# Antibody Fv design against a bacterial sigma-70 region 2 domain

The site posed a problem of mixed chemistry: an acidic stretch rich in glutamate lay near helices bearing aromatic, aliphatic and polar side chains. A binder had to cover the nonpolar surface without leaving buried charges or hydrogen-bonding groups unpartnered. The target was a bacterial RNA polymerase sigma-70 region 2 domain-containing protein. All structures and outcomes here were computed, with designs judged at the predicted interface, and none was measured.

Target sequence: MAGHTDKEEKEFVQLLVTHQSVIRAYVISLLPGLAEAEDVIQNTNEVLWTKRESFELGTNFKAWALTTARFQVMALQQTLKKENRAPLDEDVFNLIAE

Starting Fv: VH: EVQLVESGGGLIQPGGSLRLSCVVSGFTSGNRITSWIRQAPGKGLEWVSVIKRSGRTSYADSVKGRFTISRDSSQNTLYLQMNSLRAEDTAVYYCAREAVPNFAWGQGTLVTVSS VL: DIQMTQSPSPLSASVGDRVTITCQASQDVGGQLNWYQQKPGKAPKLLIHDTLSLQAGVPSRFSGSGSGTDFTFTISSLQPEDIATYYCQQHLYDPLTFGGGTKVEIK

A model of the two together, with the target as the first chain:
């Protein structure tokens, strides 16, 4: 309903919008040259939206968003390894992901 | 330092009603996602219901239409209204509240539904 | 509903053993998976949140890994105080669901 939860939701949307470029850059750095990166970015945003009420405003949104993105990339990375299409070896992947 | 205390459990006959309370104390900011979770004797954990920060609610299929989760205007107390109780509702009922990055759990209140 | 399947259930091990519990989700839950420890007569205690993150005060012998549908909880060197039942729980989609539990005993 109306009230401070509406204000919190508006604040969350602003955080989501203002962090789109960093989310995109992170996913692309882990999936260089792959069209699937766009799907991973969209799936990441879906998870962030689904879990928006679990995020505590005033804490580190960037870290939370990039952790979310990392798990979305990890699921695809396993599939790409199986298809011999993984663009980064595991050590490089882990270094960038951190 | 967030503490949750459940109360309102007891012995009730099938078809009866009980209202559980969960009083939250300690420092917290804003509304938090708060859930009821139950554990039948000797069994695993089963999620029962949640009330989100926005006030949206959701229920396990096994309790839909019989149980209602709510909270007071101060957000210090969570309730579970349990109607049309059945023997299979016998369990320890816990409340659990997000205290980012974790959930804080109460100690539980026992509900026994028996003839 | 997302089904969570834990194995093994139960588990016996010796003090000092490496203990591994697996949890499989029927659908992708990303990294939204918690591990709880429950001792008899007590409320569950959160040990690991969001797959990897240890709660404050939780000994470093506890760890988690995995993503998507397949997750692992490890006790690197089992201690007597680790006798408990361990539950995984996904928290991406409602209804939130728990694994069936793994009772860990010392043989």
């Amino acid at each position: 309903m109306a009230g401070h939860t509406d204000k919190e939701e508006k604040e969350f949307v602003q955080l989501l919008v203002t962090h789109q470029s960093v989310i995109r850059a992170y996913v692309i750095s882990l999936l260089p040259g792959l069209a699937e990166a766009e799907d991973v970015i969209q799936n990441t945003n879906e998870v962030l939206w689904t879990k928006r009420e679990s995020f505590e405003l005033g804490t580190n949104f960037k870290a939370w968003a990039l952790t979310t993105a990392r798990f979305q990339v990890m699921a695809l990375q396993q599939t790409l390894k199986k298809e011999n299409r993984a663009p980064l070896d595991e050590d490089v992947f882990n270094l960038i992901a951190e | 330092e967030v503490q949750l205390v459940e109360s309102g459990g007891g012995l009730i006959q099938p078809g009866g009603s009980l209202r559980l309370s969960c009083v939250v104390s300690g420092f917290t900011s804003g509304n938090r996602i708060t859930s009821w979770i139950r554990q039948a004797p000797g069994k695993g954990l089963e999620w029962v219901s949640v009330i989100k920060r926005s006030g949206r609610t959701s229920y396990a299929d096994s309790v839909k239409g019989r149980f209602t989760i709510s909270r007071d205007s101060s957000q210090n107390t969570l309730y579970l209204q349990m109607n049309s109780l059945r023997a299979e509702d016998t369990a320890v009922y816990y409340c659990a509240r997000e205290a980012v990055p974790n959930f804080a759990w109460g100690q539980g209140t026992l509900v026994t539904v028996s003839s | 509903d997302i089904q969570m399947t834990q194995s093994p259930s139960p588990l016996s091990a010796s003090v000092g053993d490496r203990v591994t519990i697996t949890c499989q989700a029927s659908q992708d839950v990303g990294g939204q998976l918690n591990w709880y420890q429950q001792k008899p007569g007590k409320a569950p205690k959160l040990l690991i949140h969001d797959t990897l993150s240890l709660q404050a005060g939780v000994p470093s012998r506890f760890s988690g890994s995995g993503s998507g549908t397949d997750f692992t909880f490890t006790i690197s060197s089992l201690q007597p105080e680790d006798i408990a039942t361990y539950y995984c729980q996904q928290h991406l989609y409602d209804p939130l669901t728990f694994g069936g539990g793994t009772k860990v005993e010392i043989k």

H: and L: mark the binder's heavy and light chains, numbered sequentially rather than by an antibody scheme; unprefixed residues belong to the target. Each trial was made on the best design so far, called the parent.

At the start, heavy-chain arginines formed salt bridges to Glu8, Glu53 and Glu56. CDR-L3 lay against Val47, Thr50 and Lys51, and CDR-L2 against Phe71.

Trial 1. If H:arginine 53 to isoleucine, H:serine 54 to asparagine, L:glycine 31 to proline and L:leucine 92 to valine were combined, binding was predicted to be far poorer. No reliable pose emerged. In the parent, H:Arg53 had paired with Glu8, H:Ser54 had hydrogen-bonded to Glu53, and L:Leu92 had rested on Val47 and Lys51. Disturbing any of these could have contributed.

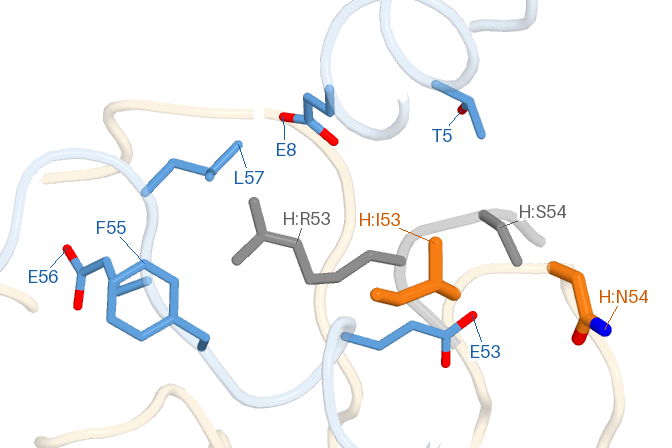
H:arginine 53 to isoleucine and H:serine 54 to asparagine near Glu8, Glu53 and Glu56, with old side chains gray, new ones orange and target residues blue. These views use one predicted model apiece and draw its polar contacts as dashes; the text goes by what most predictions agree on, which may be fewer bonds.

Trial 2. The L:serine 53 to isoleucine variant's predicted affinity was lower than the parent's. Neither side chain kept a steady contact from this CDR-L2 position, so the contacts did not explain the decline.

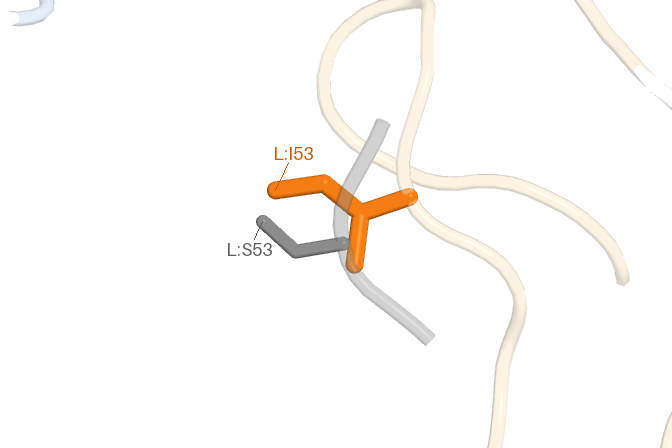
L:serine 53 to isoleucine, with no target residue close enough to draw.

Trial 3. Upon substitution of H:serine 29 to histidine, H:serine 54 to histidine, L:glycine 31 to serine and L:tyrosine 93 to glutamine, the complex was predicted to form much less readily. It could not be placed with confidence. H:Ser29 and L:Gly31 had only grazed the target, so the likelier costs lay at H:Ser54, which had bonded to Glu53, and L:Tyr93, which had covered Thr50.

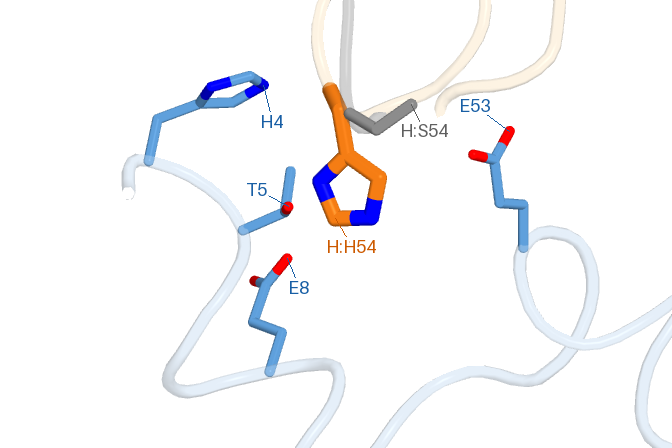
H:serine 54 to histidine near His4, Thr5, Glu8 and Glu53.

Trial 4. With H:lysine 52 to arginine, binding was expected to be poorer. The charge was conserved, but this CDR-H2 residue's packing against Glu53 faded, and H:Ile33 lost Glu53 and Ser54. New H:Val100 contacts with Glu56 and Trp64 apparently did not compensate in this parent.

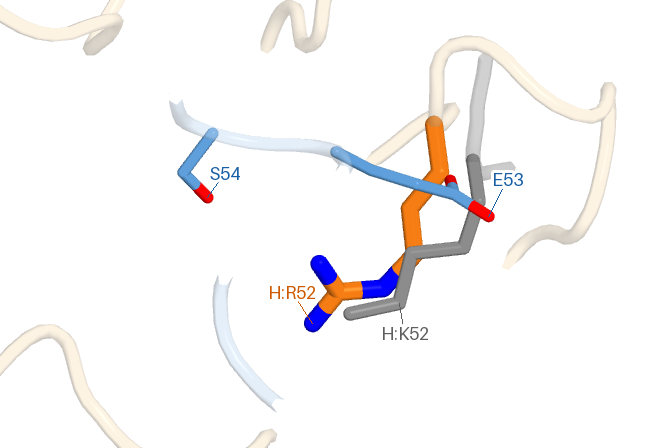
H:lysine 52 to arginine beside Glu53 and Ser54.

Trial 5. For the variant with H:asparagine 31 to arginine, H:alanine 99 to histidine, H:valine 100 to glycine and L:glycine 31 to valine, modelled affinity was higher, and it became the parent. The pose shifted. H:Arg31 traded a hydrogen bond to His4 for the Glu8 salt bridge previously held by H:Arg53. L:Val31 packed against Phe71, Gln72 and Ala75, plausibly supplying nonpolar surface that glycine lacked. Neither new CDR-H3 residue made steady contact, and no substitution could be credited alone.

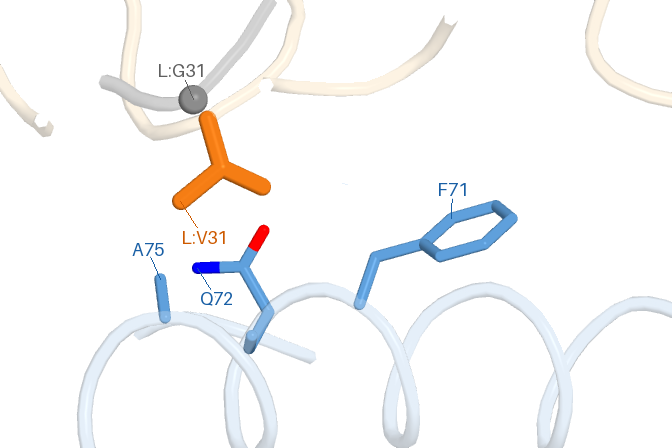
L:glycine 31 to valine beside Phe71, Gln72 and Ala75, with the old binder laid onto the new pose.

Trial 6. Upon substitution of L:leucine 92 to glutamine, the modelled complex formed much less readily. Leucine had reached from CDR-L3 across Val47, Thr50 and Lys51. Glutamine hydrogen-bonded to Thr50, and L:Tyr93 gained a bond to Glu46, but these polar contacts seemed a poor exchange for hydrophobic packing.

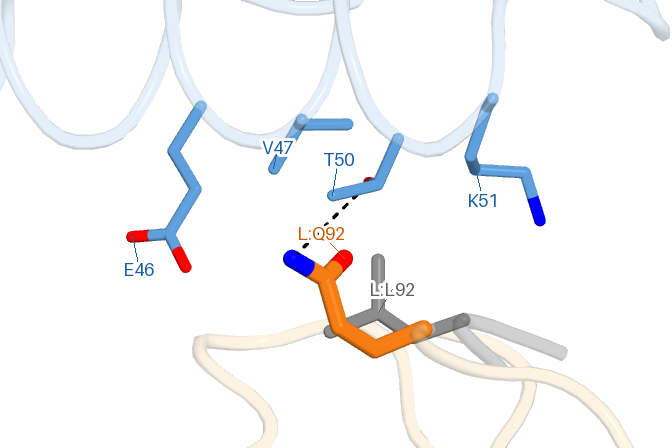
L:leucine 92 to glutamine among Glu46, Val47, Thr50 and Lys51.

Trial 7. If L:leucine 92 to valine was made alone, predicted binding was far poorer, with no dependable pose. Valine is nonpolar but shorter and branched nearer the backbone. Taken with glutamine, this suggested that the position needed leucine's reach and shape as well as its hydrophobicity.

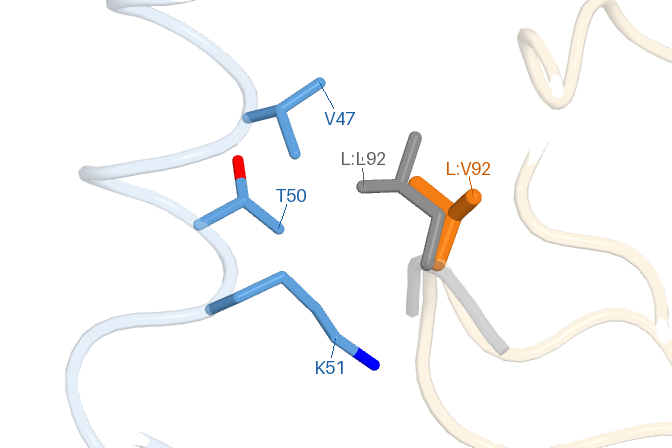
L:leucine 92 to valine beside Val47, Thr50 and Lys51.

Trial 8. Carrying H:isoleucine 33 to phenylalanine, H:glutamate 98 to phenylalanine, L:aspartate 50 to asparagine and L:leucine 52 to tyrosine, the variant seemed to have lower computed affinity. L:Tyr52 spread beyond Met74 to Phe71, Ala75 and Gln78, while L:Asn50 stayed on Phe71. However, H:Phe33 only brushed Glu53, and H:Phe98 gave up the hydrogen bond to Ser54. Phenyl rings may have suited that polar stretch badly.

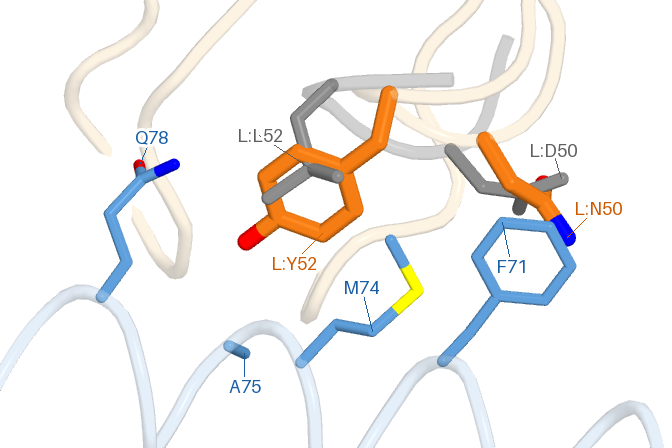
L:leucine 52 to tyrosine and L:aspartate 50 to asparagine near Phe71, Met74, Ala75 and Gln78.

Trial 9. Upon substitution of H:arginine 53 to lysine, H:glutamate 98 to aspartate, H:proline 101 to tyrosine and L:leucine 52 to alanine, the complex was expected to form less readily. H:Lys53 paired with Glu56, H:Asp98 retained Ser54, and H:Tyr101 exchanged Phe71 for Trp64 and Thr67. Meanwhile H:Lys52 and H:Ser54 lost Glu53, and L:Ala52 left Met74 for Gln78. Those losses may have outweighed the gains.

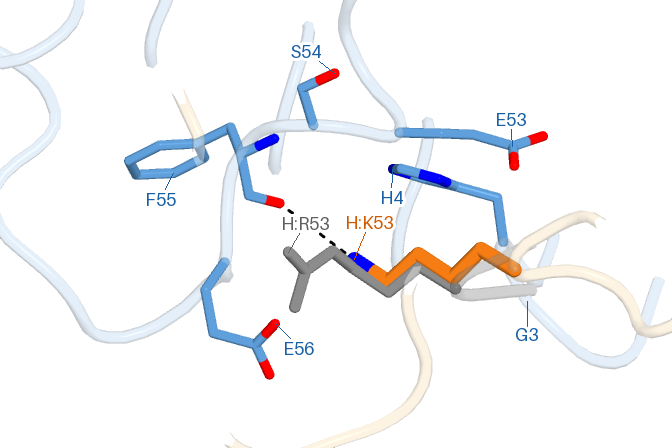
H:arginine 53 to lysine near Glu53, Ser54, Phe55 and Glu56.

Trial 10. With L:glycine 30 to tyrosine, binding was predicted to be better, and the substitution was carried forward. Glycine had made no steady contact from this CDR-L1 position. Tyrosine lay along Asn43, Glu46 and Val47 and hydrogen-bonded to Glu46. A broad ring with a polar tip appeared well matched to this partly polar helix face.

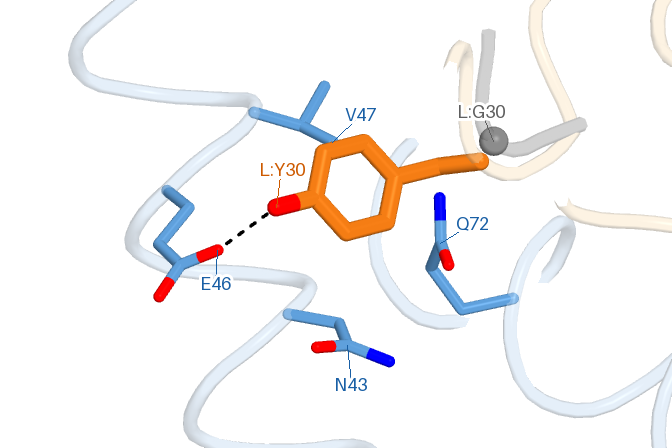
L:glycine 30 to tyrosine beside Asn43, Glu46 and Val47.

Trial 11. The variant with H:arginine 56 to asparagine, L:tyrosine 30 to leucine, L:valine 31 to isoleucine and L:leucine 92 to proline had far lower predicted affinity. L:Ile31 kept valine's partners, but H:Asn56 left Gly3, and L:Leu30 lost Val47 and the Glu46 bond. L:Pro92 scarcely reached Thr50 and Lys51, making it a likely contributor given trials 6 and 7.

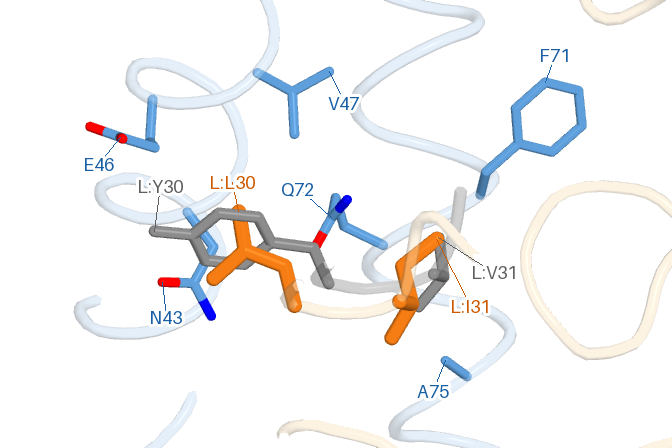
L:tyrosine 30 to leucine and L:valine 31 to isoleucine near Asn43, Glu46, Val47 and Phe71.

Trial 12. Upon substitution of H:arginine 31 to lysine, H:serine 54 to asparagine, H:arginine 56 to proline and L:tyrosine 30 to phenylalanine, the modelled complex formed about as readily, and the parent was retained. L:Phe30 kept the ring's packing without the Glu46 bond, hinting that the ring mattered more than the hydroxyl. The replaced heavy-chain residues had been peripheral in this parent: H:Arg31 had no steady partner, and H:Ser54 and H:Arg56 had engaged Gly3.

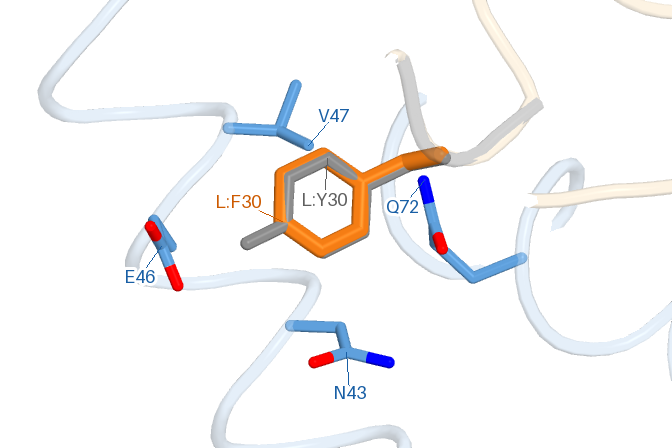
L:tyrosine 30 to phenylalanine beside Asn43, Glu46 and Val47.

Trial 13. If H:arginine 53 to serine, H:arginine 56 to glutamate, L:leucine 52 to histidine and L:serine 53 to valine were made, predicted binding was poorer. H:Ser53 lost the Glu56 salt bridge and the bond to the Ser54 backbone, and H:Glu56 scarcely met the target. L:Val53 gained packing on Phe71, while L:His52 lost Gln78. Removing positive charge opposite an acidic surface was a plausible cost.

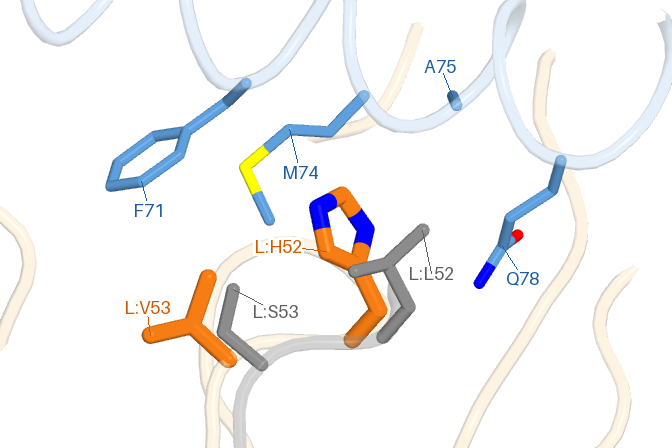
L:leucine 52 to histidine and L:serine 53 to valine near Phe71, Met74, Ala75 and Gln78.

Trial 14. Combining H:arginine 32 to asparagine, H:lysine 52 to arginine, H:proline 101 to histidine and L:serine 53 to isoleucine gave higher computed affinity, and this variant became the parent. Where proline had lacked steady contact, H:His101 packed against Trp64, Thr67, Thr68 and Phe71, hydrogen-bonding to Thr68 and the Trp64 backbone. Its polar ring seemed suited to that mixed surface. L:Ile53 now covered Phe71 and Met74, H:Arg52 stayed on Glu53, and H:Asn32 had no steady partner. H:Arg52 and L:Ile53 had each fared worse alone in the starting design, so either context mattered or the other substitutions offset them.

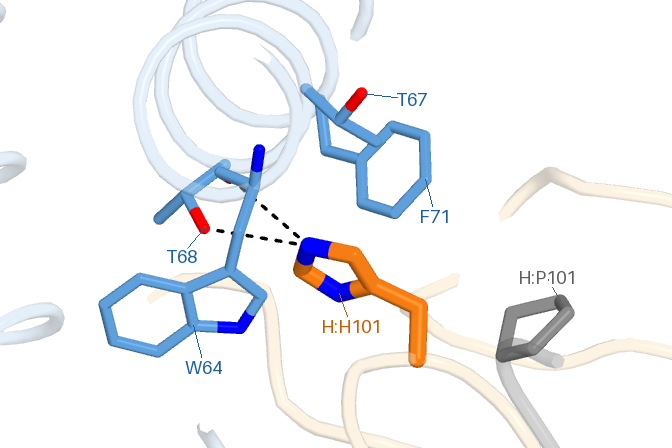
H:proline 101 to histidine among Trp64, Thr67, Thr68 and Phe71.

Trial 15. Upon substitution of H:isoleucine 33 to tyrosine, L:tyrosine 30 to arginine, L:isoleucine 53 to threonine and L:tyrosine 93 to leucine, the complex was predicted to form less readily. L:Arg30 made a salt bridge to Glu46 but left Asn43. The other three pulled back: H:Tyr33 from Glu53 and Ser54, L:Thr53 from Phe71 and Met74, and L:Leu93 from Thr50. New charge pairs apparently could not replace that packing.

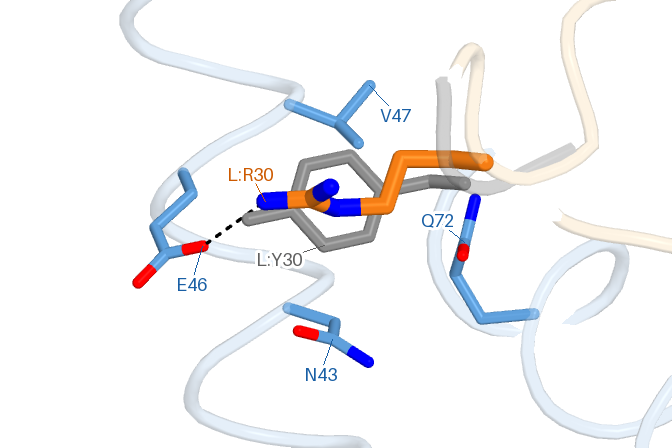
L:tyrosine 30 to arginine near Asn43, Glu46 and Val47.

Trial 16. With H:arginine 53 to asparagine, H:histidine 99 to arginine, L:aspartate 50 to serine and L:leucine 52 to phenylalanine, binding was expected to be poorer. H:Arg99 turned a Glu56 hydrogen bond into a salt bridge, L:Ser50 remained on Phe71, and L:Phe52 added Ala75 and Gln78. The shorter H:Asn53 lost Glu56 and the bond to the Phe55 backbone, one possible reason for the decline.

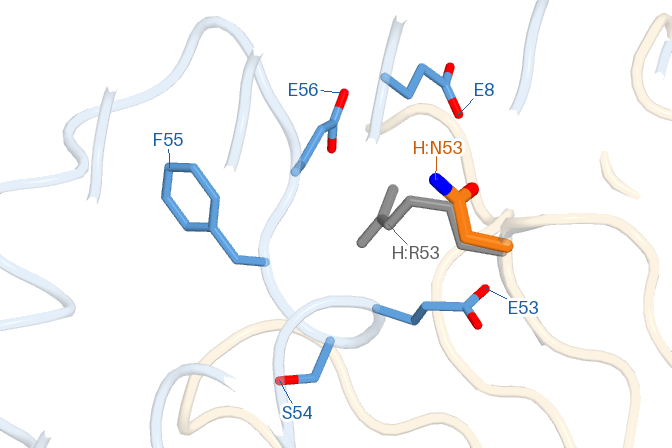
H:arginine 53 to asparagine near Glu53, Phe55 and Glu56.

Trial 17. The variant bearing H:serine 29 to arginine, H:arginine 53 to tyrosine, H:arginine 56 to tyrosine and L:aspartate 50 to leucine showed far lower modelled affinity. H:Tyr53 bonded to Glu8 but left Phe55 and Glu56, and H:Arg29 lost Glu56 too. H:Tyr56 found no steady partner, while L:Leu50 kept Phe71. H:His101 also lost its Trp64 bond, suggesting disruption beyond the substituted positions.

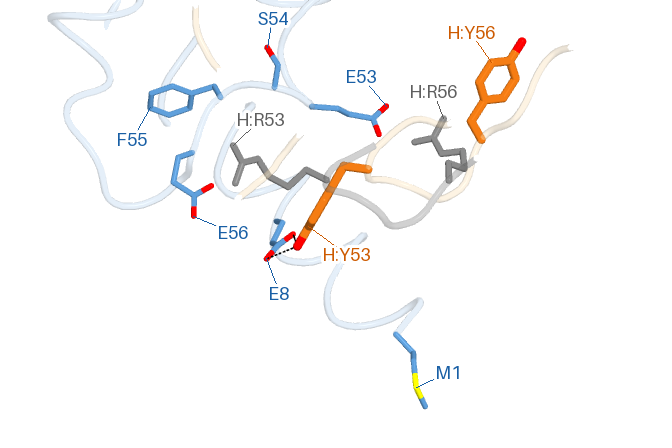
H:arginine 53 to tyrosine and H:arginine 56 to tyrosine near Glu8, Glu53, Phe55 and Glu56.

Trial 18. Upon substitution of L:tyrosine 30 to aspartate, the computed complex formed less readily. Aspartate kept Val47 and bonded to Gln72 but abandoned Asn43 and Glu46. It lacked the ring's breadth, and its charge was probably unwelcome near Glu46.

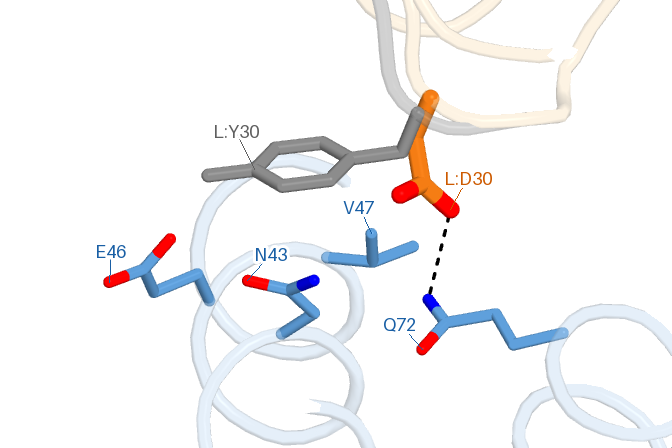
L:tyrosine 30 to aspartate near Asn43, Glu46, Val47 and Gln72.

The best design came from trial 14 and retained the substitutions of trials 5 and 10. Its interface was confidently modelled, and it was predicted to bind far better than the start.

Final Fv: VH: EVQLVESGGGLIQPGGSLRLSCVVSGFTSGRNITSWIRQAPGKGLEWVSVIRRSGRTSYADSVKGRFTISRDSSQNTLYLQMNSLRAEDTAVYYCAREHGHNFAWGQGTLVTVSS VL: DIQMTQSPSPLSASVGDRVTITCQASQDVYVQLNWYQQKPGKAPKLLIHDTLILQAGVPSRFSGSGSGTDFTFTISSLQPEDIATYYCQQHLYDPLTFGGGTKVEIK

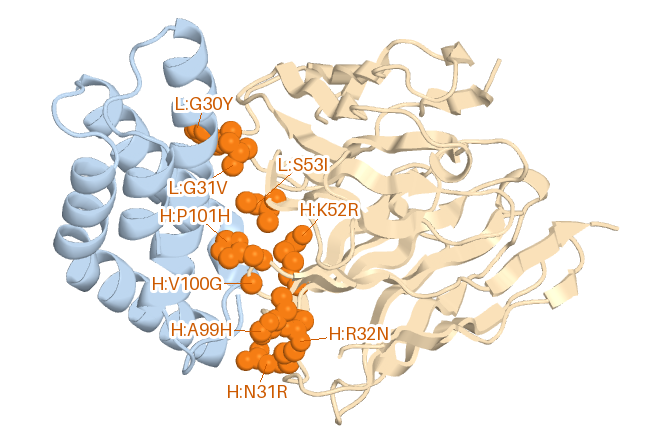
The final complex, with the target pale blue, the binder pale orange and side chains that differ from the start as orange spheres.

The clearest preferences in the predictions came from single substitutions. They favored leucine at L:92, against Thr50 and Lys51, and tyrosine at L:30, along Asn43, Glu46 and Val47, where phenylalanine also seemed tolerated. Support for the rest came from combinations: aliphatic side chains at L:31 and L:53 around Phe71, and a hydrogen-bonding ring at H:101 beside Trp64 and Thr68. Facing the acidic stretch, the favored design used arginine at H:31 for Glu8 and at H:53 for Glu56 and the nearby backbone, supported by H:Ile33 and H:Glu98 on Ser54. Every variant that replaced H:Arg53 fared worse, although none isolated it.

The predictions argued against polar or shorter residues at L:92 and aspartate at L:30, and more tentatively against aromatics at H:33. Overall, they favored extending well-fitted packing while preserving the polar contacts around Glu53 to Glu56, and seldom rewarded a new hydrogen bond or salt bridge gained at the expense of that packing.